# A nanobody against phosphoenolpyruvate carboxykinase

Our starting design is a nanobody that lies across a loop and several helices of its target, phosphoenolpyruvate carboxykinase, or possibly one domain of it. All structures and binding effects here are computed and would need experimental confirmation.

The target sequence: MKKLFSVLTDDLEHCFVCDSSPVAIHHIFYGTSNRKKSETYGFLVPLHPYFHTNSDNAIHRGNKQLDLHLKQLAQSYYEENIGTREEFIKEFGRNYL

The starting binder: QVQLVESGGGVVQAGGSLRLSCAASGSSFRILTMAWYRQAPGNVRRLVAAIYTASGRTNYEDSVRGRFTISRDNAENTVSLQMNSLKPEDTAIYYCNVISQPRSSFELDISWGQGTQVTVSS

Structure prediction before any mutation:
Amino acid sequence: MKKLFSVLTDDLEHCFVCDSSPVAIHHIFYGTSNRKKSETYGFLVPLHPYFHTNSDNAIHRGNKQLDLHLKQLAQSYYEENIGTREEFIKEFGRNYL
Amino acid sequence: QVQLVESGGGVVQAGGSLRLSCAASGSSFRILTMAWYRQAPGNVRRLVAAIYTASGRTNYEDSVRGRFTISRDNAENTVSLQMNSLKPEDTAIYYCNVISQPRSSFELDISWGQGTQVTVSS
Repeated sequence: MKKLFSVLTDDLEHCFVCDSSPVAIHHIFYGTSNRKKSETYGFLVPLHPYFHTNSDNAIHRGNKQLDLHLKQLAQSYYEENIGTREEFIKEFGRNYL
Repeated sequence: QVQLVESGGGVVQAGGSLRLSCAASGSSFRILTMAWYRQAPGNVRRLVAAIYTASGRTNYEDSVRGRFTISRDNAENTVSLQMNSLKPEDTAIYYCNVISQPRSSFELDISWGQGTQVTVSS
């Protein structure tokens, strides 16, 4: 079992948005191929279920502003520490910035 | 919508200090997170520091840890960034960011200030 890590936060036990617990680990780039890439680069954040799965504000239920915000944080990290914007787009499919 | 008013930027010599301030205003919002981001010339906007309003806990980018302090005033919904021991590498436009939950909407509102320039000369 791989140990998950995040490049966006040192705290995987409290919600990235509200600091509450409990949390689930959210993959910023989700879907078939992107989930593994998120794990590889550490594009993960802990989210309280209210924001992850359990309500109308959940990312998977259409909270577009939070989803975009997290993707922009991840892309910014990528461009500062990993590669170019063009490489990001090739790997993740679009520009979020 | 939350409206943000930033202040406190300027030009300072290396080793100096500045204090940035951002006041959030609006009605029917619960503010969850207040943060400062910065964008250096030719680079992307990147997190500097964040504070959670309920717990008071803070998070810092490694390069500023120990030099910068984020704090907030609950009564005024104001977040501040005390920047000490400034380096030329800290030169950037600094942006206030607020994550809030409007009472009339199920979606989070993510608002940005217009930015304030900080220039650190050597």

Numbering runs sequentially along each chain, without an antibody scheme. The binder's CDR1 and CDR2 loops meet the target loop from Phe16 to Asp19. Its CDR3 reaches the target's Tyr50, Phe51, Gln65, Leu66 and His69, and its framework rests along the helix bearing Leu73, Ser76 and Glu80. Each trial makes replacements in the binder and is compared with the parent sequence, the best design so far.

## CDR2 and CDR3 against loop and helix

Would you expect Y52L with F106L to keep, gain or lose binding? It is likely to lose a great deal. The binder's Tyr52 lies along target residues 16 to 19 and hydrogen-bonds to the Phe16 backbone, while its Phe106 grazes the target's Asn63. With leucines for both rings, the binder cannot be placed reliably, and we cannot say which replacement is responsible.

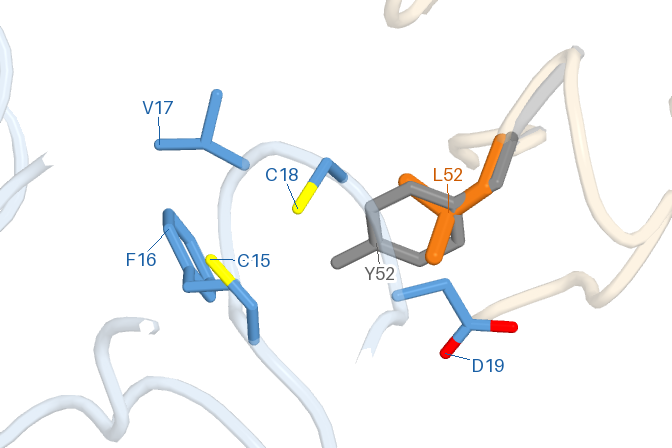
Y52L is overlaid on the parent's pose near target residues Cys15 to Asp19, with the old side chain gray, the new one orange and the target's residues blue. In every panel, a dashed line is a polar contact in that particular model; the text counts only contacts that most of the models share.

How would you classify I110M: enhancing, neutral or detrimental? It is predicted to be strongly detrimental. The binder's Ile110 rests against the target's Gln65 and His69, and its backbone hydrogen-bonds to Gln65. Methionine leaves the docking uncertain, perhaps because a long, flexible side chain fits here less well than a compact, branched one.

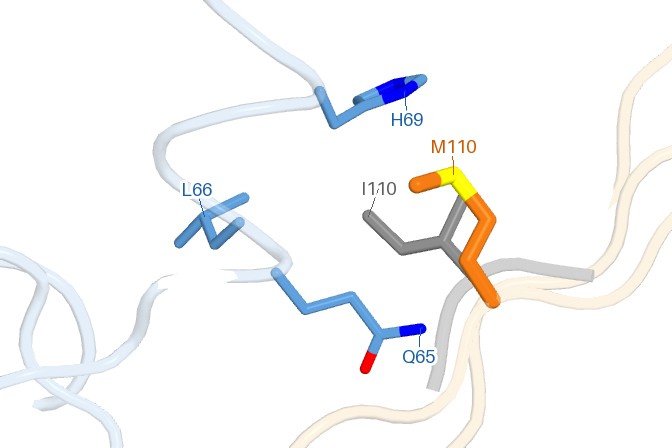
I110M is shown with the target's Gln65, Leu66 and His69.

Suppose I claim that Y52F with I110V makes a better binder: do you agree? The prediction agrees, by a wide margin, and this becomes the parent sequence. Phe52 lacks tyrosine's hydroxyl and loses the hydrogen bond to the target's Phe16, but still covers residues 16 to 19. Val110, one carbon smaller, keeps isoleucine's contacts, while the binder's Leu108 leaves the target's Leu66. These contacts do not explain the gain, and neither replacement can take the credit alone.

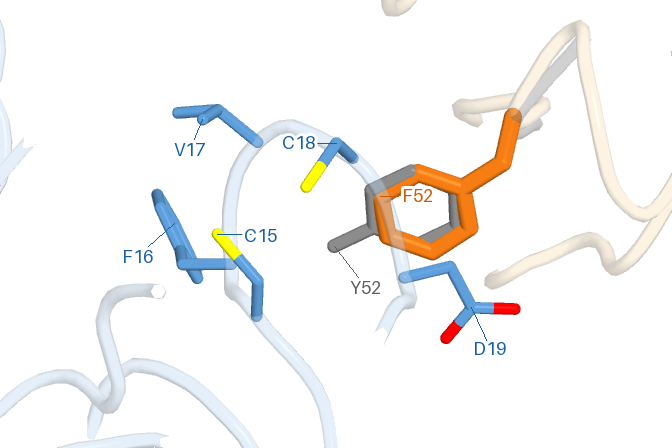
Y52F is shown with target residues Cys15 to Asp19.

Does F52K compromise binding relative to this parent? Yes, severely, by prediction. Lysine restores a hydrogen bond to the target's Phe16 backbone but lies against only Val17 and Asp19. The binder's Leu108 regains the target's Leu66, but its Arg57 loses a salt bridge to the target's Asp11. Broad coverage by a ring seems to matter more than the hydrogen bond.

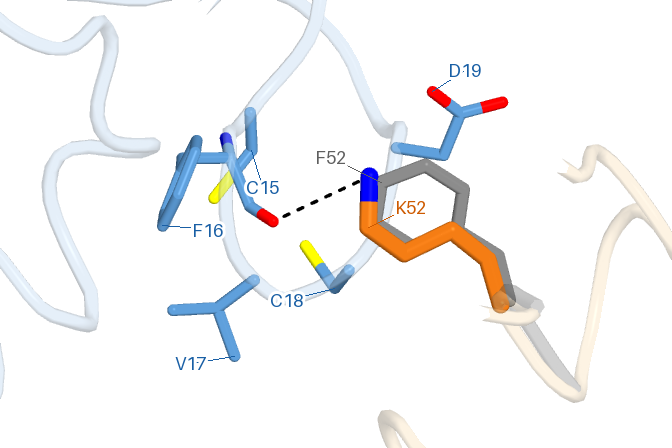
F52K is shown with target residues Cys15 to Asp19.

Can you tell whether V110A affects binding? It seems to: predicted binding weakens sharply. No dependable complex emerges, and alanine is probably too small to fill valine's place against the target's Gln65 and His69. Together with methionine, this suggests a narrow preference for a medium-sized, branched side chain.

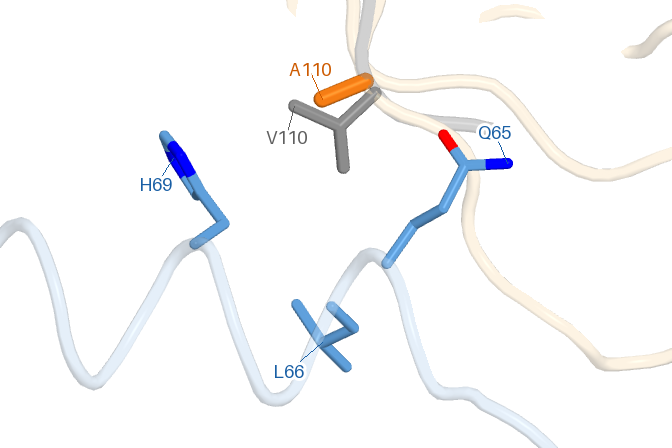
V110A is overlaid on the parent's pose near the target's Gln65, Leu66 and His69.

## Around the target's Val17

Is I99H predicted to strengthen or weaken binding? To weaken it greatly. The binder's Ile99 only brushes the target's Val17 and His69, yet histidine leaves the binding mode unresolved. Such light contacts explain little, though a polar ring may fit badly in the space isoleucine occupies.

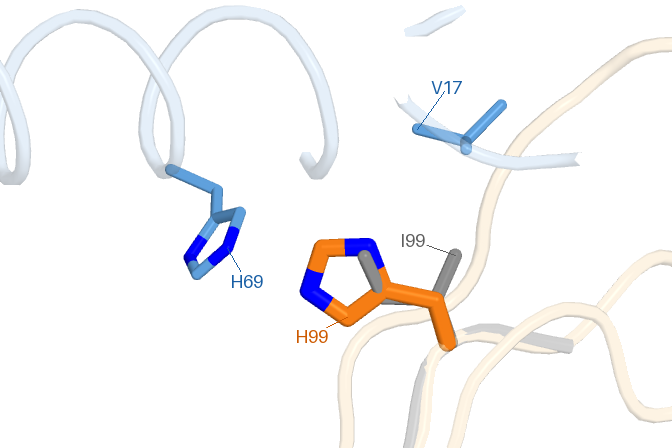
I99H is overlaid on the parent's pose near the target's Val17 and His69.

Should F52D keep, gain or lose binding? It is likely to lose heavily, and the binder finds no convincing position. Aspartate removes the ring that covers the target loop and would put a negative charge near the target's Asp19. Either could contribute.

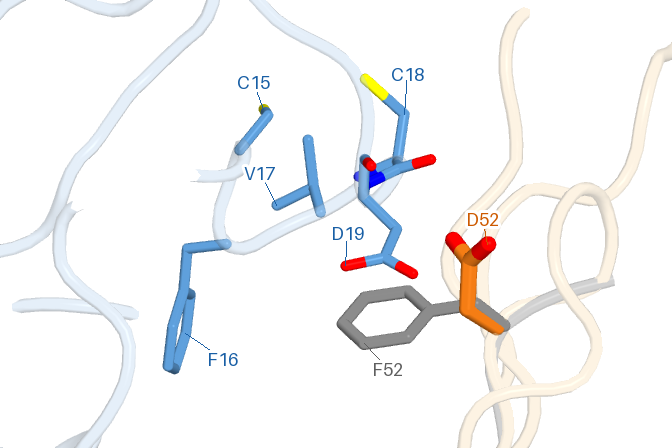
F52D is overlaid on the parent's pose near target residues Cys15 to Asp19.

Is L108D enhancing, neutral or detrimental? Very detrimental, the calculation says. In the parent, the binder's Leu108 nestles among the target's Val17, Phe51 and Asn63, with a backbone hydrogen bond to Asn63. The variant has no trustworthy fit, plausibly because burying a charge beside valine and phenylalanine is costly.

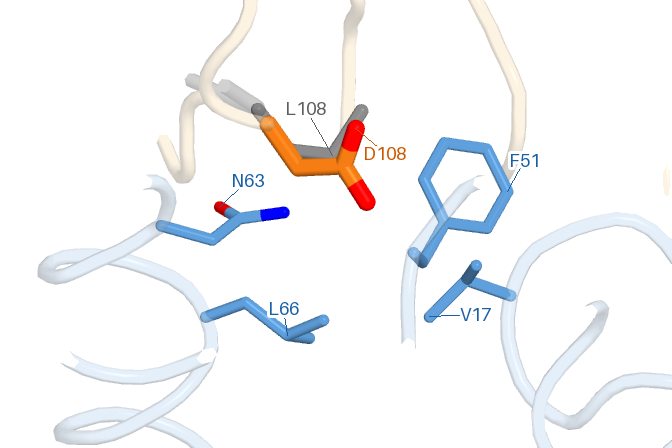
L108D is overlaid on the parent's pose near the target's Val17, Phe51, Asn63 and Leu66.

Would you agree that T33R with Q101L binds better than the parent? The prediction disagrees: it binds far worse. The binder's Thr33 touches the target's Val17, whereas the longer arginine reaches Phe16 instead. At binder position 101, leucine trades glutamine's hydrogen bond to the target's Tyr50 for nonpolar contact. The binder's Leu108 also regains the target's Leu66. Either replacement could account for the loss.

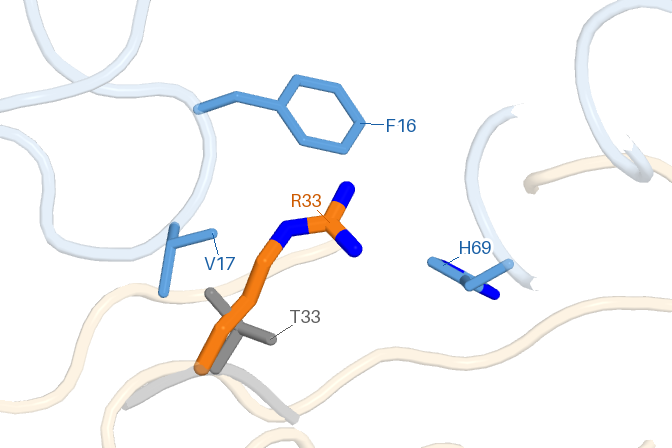
T33R is shown with the target's Phe16, Val17 and His69.

## CDR2 and the flank of CDR3

Does F52R with D109E compromise binding? Yes, the predicted loss is large. Arg52 hydrogen-bonds to the target's Phe16 backbone but lies against only Asp19. The binder's Asp109 hardly reaches the target's Gln65, whereas the longer glutamate settles against it, and the binder's Tyr37 gains a hydrogen bond to the target's His69. The lysine result makes the missing ring the likelier cause.

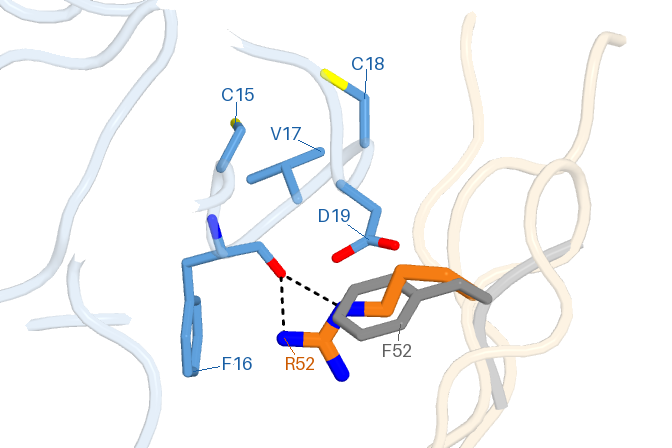
F52R is shown with target residues Cys15 to Asp19.

Do R57Y and F106Y together affect binding? They appear to: modelled binding falls steeply, and the complex becomes uncertain. The binder's Arg57 forms salt bridges to the target's Asp11 and Asp19, which tyrosine cannot do. Its Phe106, resting on the target's Tyr50 with a backbone hydrogen bond to Asn63, acquires a hydroxyl. Losing the charge is a plausible cause, but this trial does not isolate it.

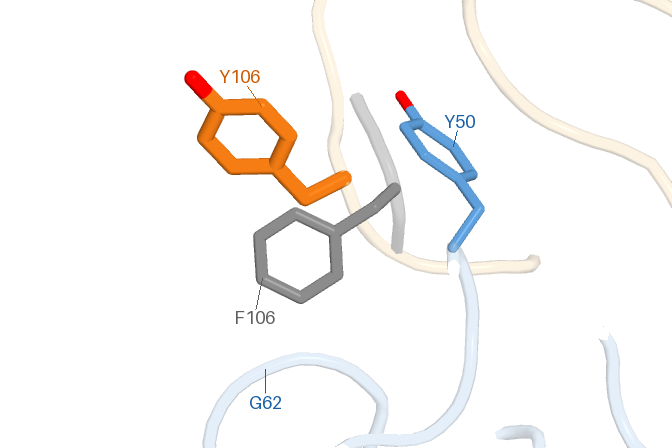
F106Y is overlaid on the parent's pose near the target's Tyr50 and Gly62.

Will F52R with D109F strengthen or weaken binding? It is predicted to weaken it greatly. Arg52 again bonds to the target's Phe16 backbone while covering only Asp19. Phe109 meets the target's Gln65, and the binder's Trp112 loses contact with the target's His69. Similar losses with such different residues at 109 point toward the shared arginine.

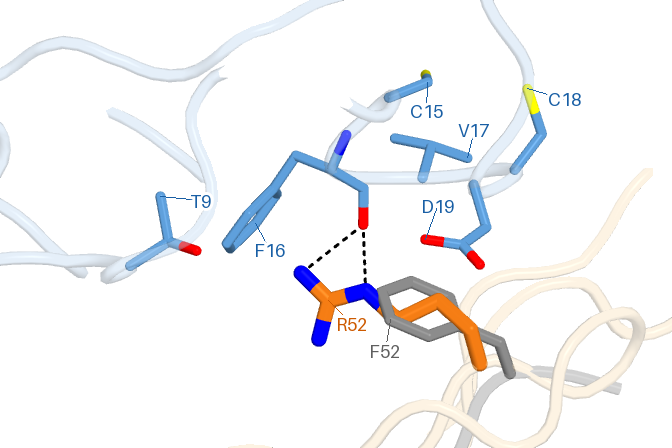
F52R is shown with the target's Thr9 and Cys15 to Asp19.

What do you expect of F52L with R57H: binding kept, gained or lost? Much is likely to be lost, and no reliable arrangement is found. Leucine offers the target loop no flat ring, and histidine, shorter than arginine and mostly neutral, is a poor partner for the target's Asp11 and Asp19. Their effects cannot be separated.

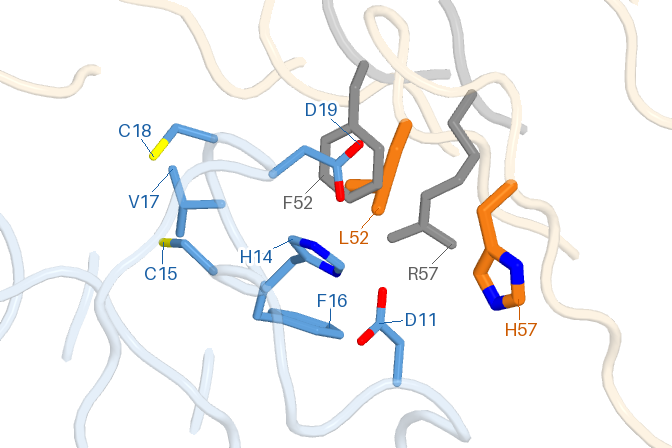
F52L and R57H are shown with the target's Asp11 and His14 to Asp19.

Where would you put D109H: enhancing, neutral or detrimental? It is predicted to be enhancing, and becomes the parent sequence. Histidine lies against the target's Gln65, which aspartate scarcely reached. The added contact, or the removal of a negative charge, may explain the gain. Glutamate and phenylalanine made this contact too, but F52R may have masked any benefit.

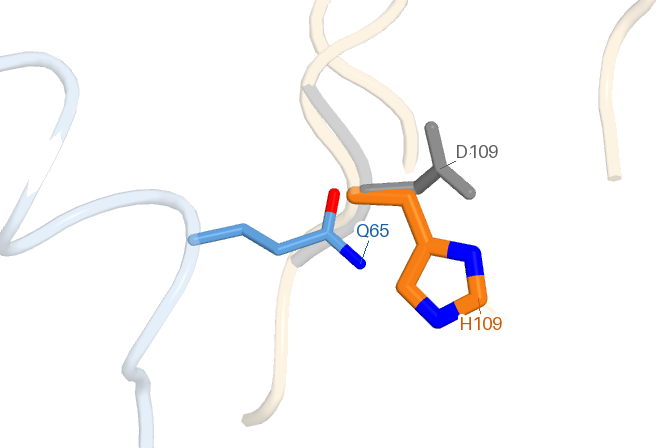
D109H is shown with the target's Gln65.

## CDR3 and CDR1 near the target's Phe51 and Val17

If I say F106Q with L108Y is a better binder, do you agree? The prediction is that it binds far worse, with no well-defined placement. In the parent, the binder's Phe106 rests on the target's Tyr50 and Gly62, and its backbone hydrogen-bonds to Tyr50 and Asn63. Glutamine gives up that ring, while tyrosine may be too bulky for leucine's niche beside the target's Val17 and Phe51. Either could unsettle CDR3.

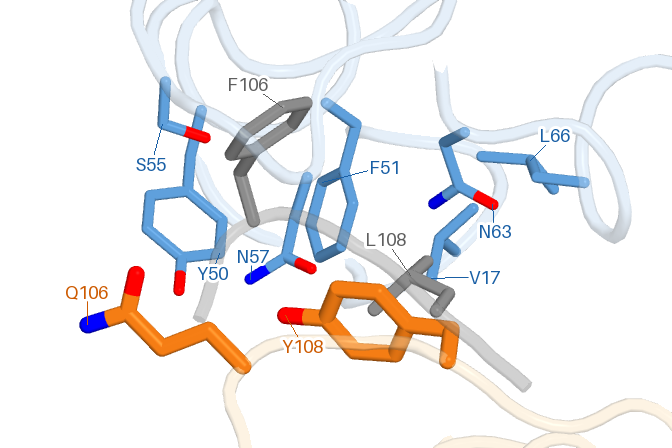
L108Y and F106Q are shown with the target's Val17, Tyr50, Phe51, Ser55, Asn57, Asn63 and Leu66.

Does L32I with L108I compromise binding? Yes, it is computed to do so badly. The binder's Ile32 keeps leucine's contact with the target's Val17 and adds Cys18. Its Ile108 keeps the target's Phe51 but leaves Val17 and Asn63, moving its backbone hydrogen bond to the target's Asn57. Among other shifts, the binder's Trp112 leaves the target's His69. Moving a side-chain branch seems enough to rearrange the interface, though neither replacement is tested alone.

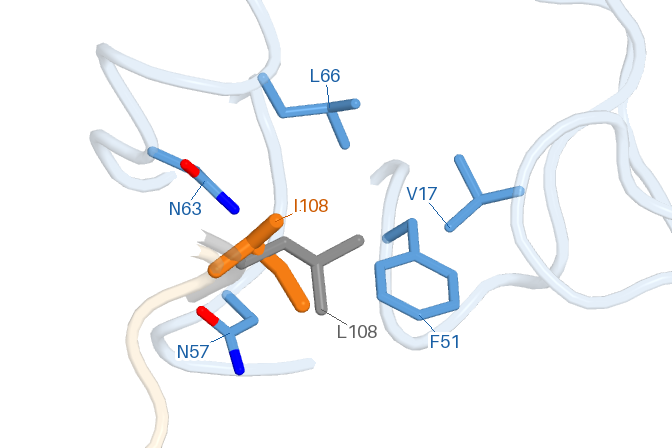
L108I is shown with the target's Val17, Phe51, Asn57, Asn63 and Leu66.

## The whole interface

The best design carries Y52F, D109H and I110V. It is predicted to bind far better than the start, through a confidently modelled interface.

Its sequence: QVQLVESGGGVVQAGGSLRLSCAASGSSFRILTMAWYRQAPGNVRRLVAAIFTASGRTNYEDSVRGRFTISRDNAENTVSLQMNSLKPEDTAIYYCNVISQPRSSFELHVSWGQGTQVTVSS

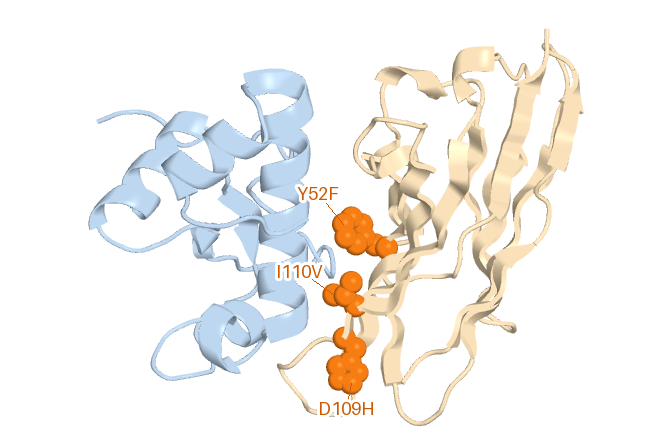
The final complex has the target in pale blue, the binder in pale orange and the side chains that differ from the start as orange spheres.

What, then, does this target want? At its Phe16 to Asp19 loop, the predictions favor an aromatic ring at binder position 52, with Arg57 alongside to pair with the target's Asp11 and Asp19. In CDR3 they favor a compact, branched residue such as valine at 110, histidine at 109 against the target's Gln65, leucine at 108 beside the target's Val17 and Phe51, and isoleucine retained at 99.

The binder's Leu32, Thr33, Arg57 and Phe106 look worth keeping, although each was replaced only in combination. Its Ser55 hydrogen bond to the target's Asp19 and its framework contacts through Tyr37, Val44, Arg46 and Trp112 complete the interface but were not tested.

The predictions argue against charges at 52, aspartate at 108, histidine at 99, and methionine or alanine at 110. Above all, they favor preserving the close nonpolar fit, even where giving it up would add a hydrogen bond.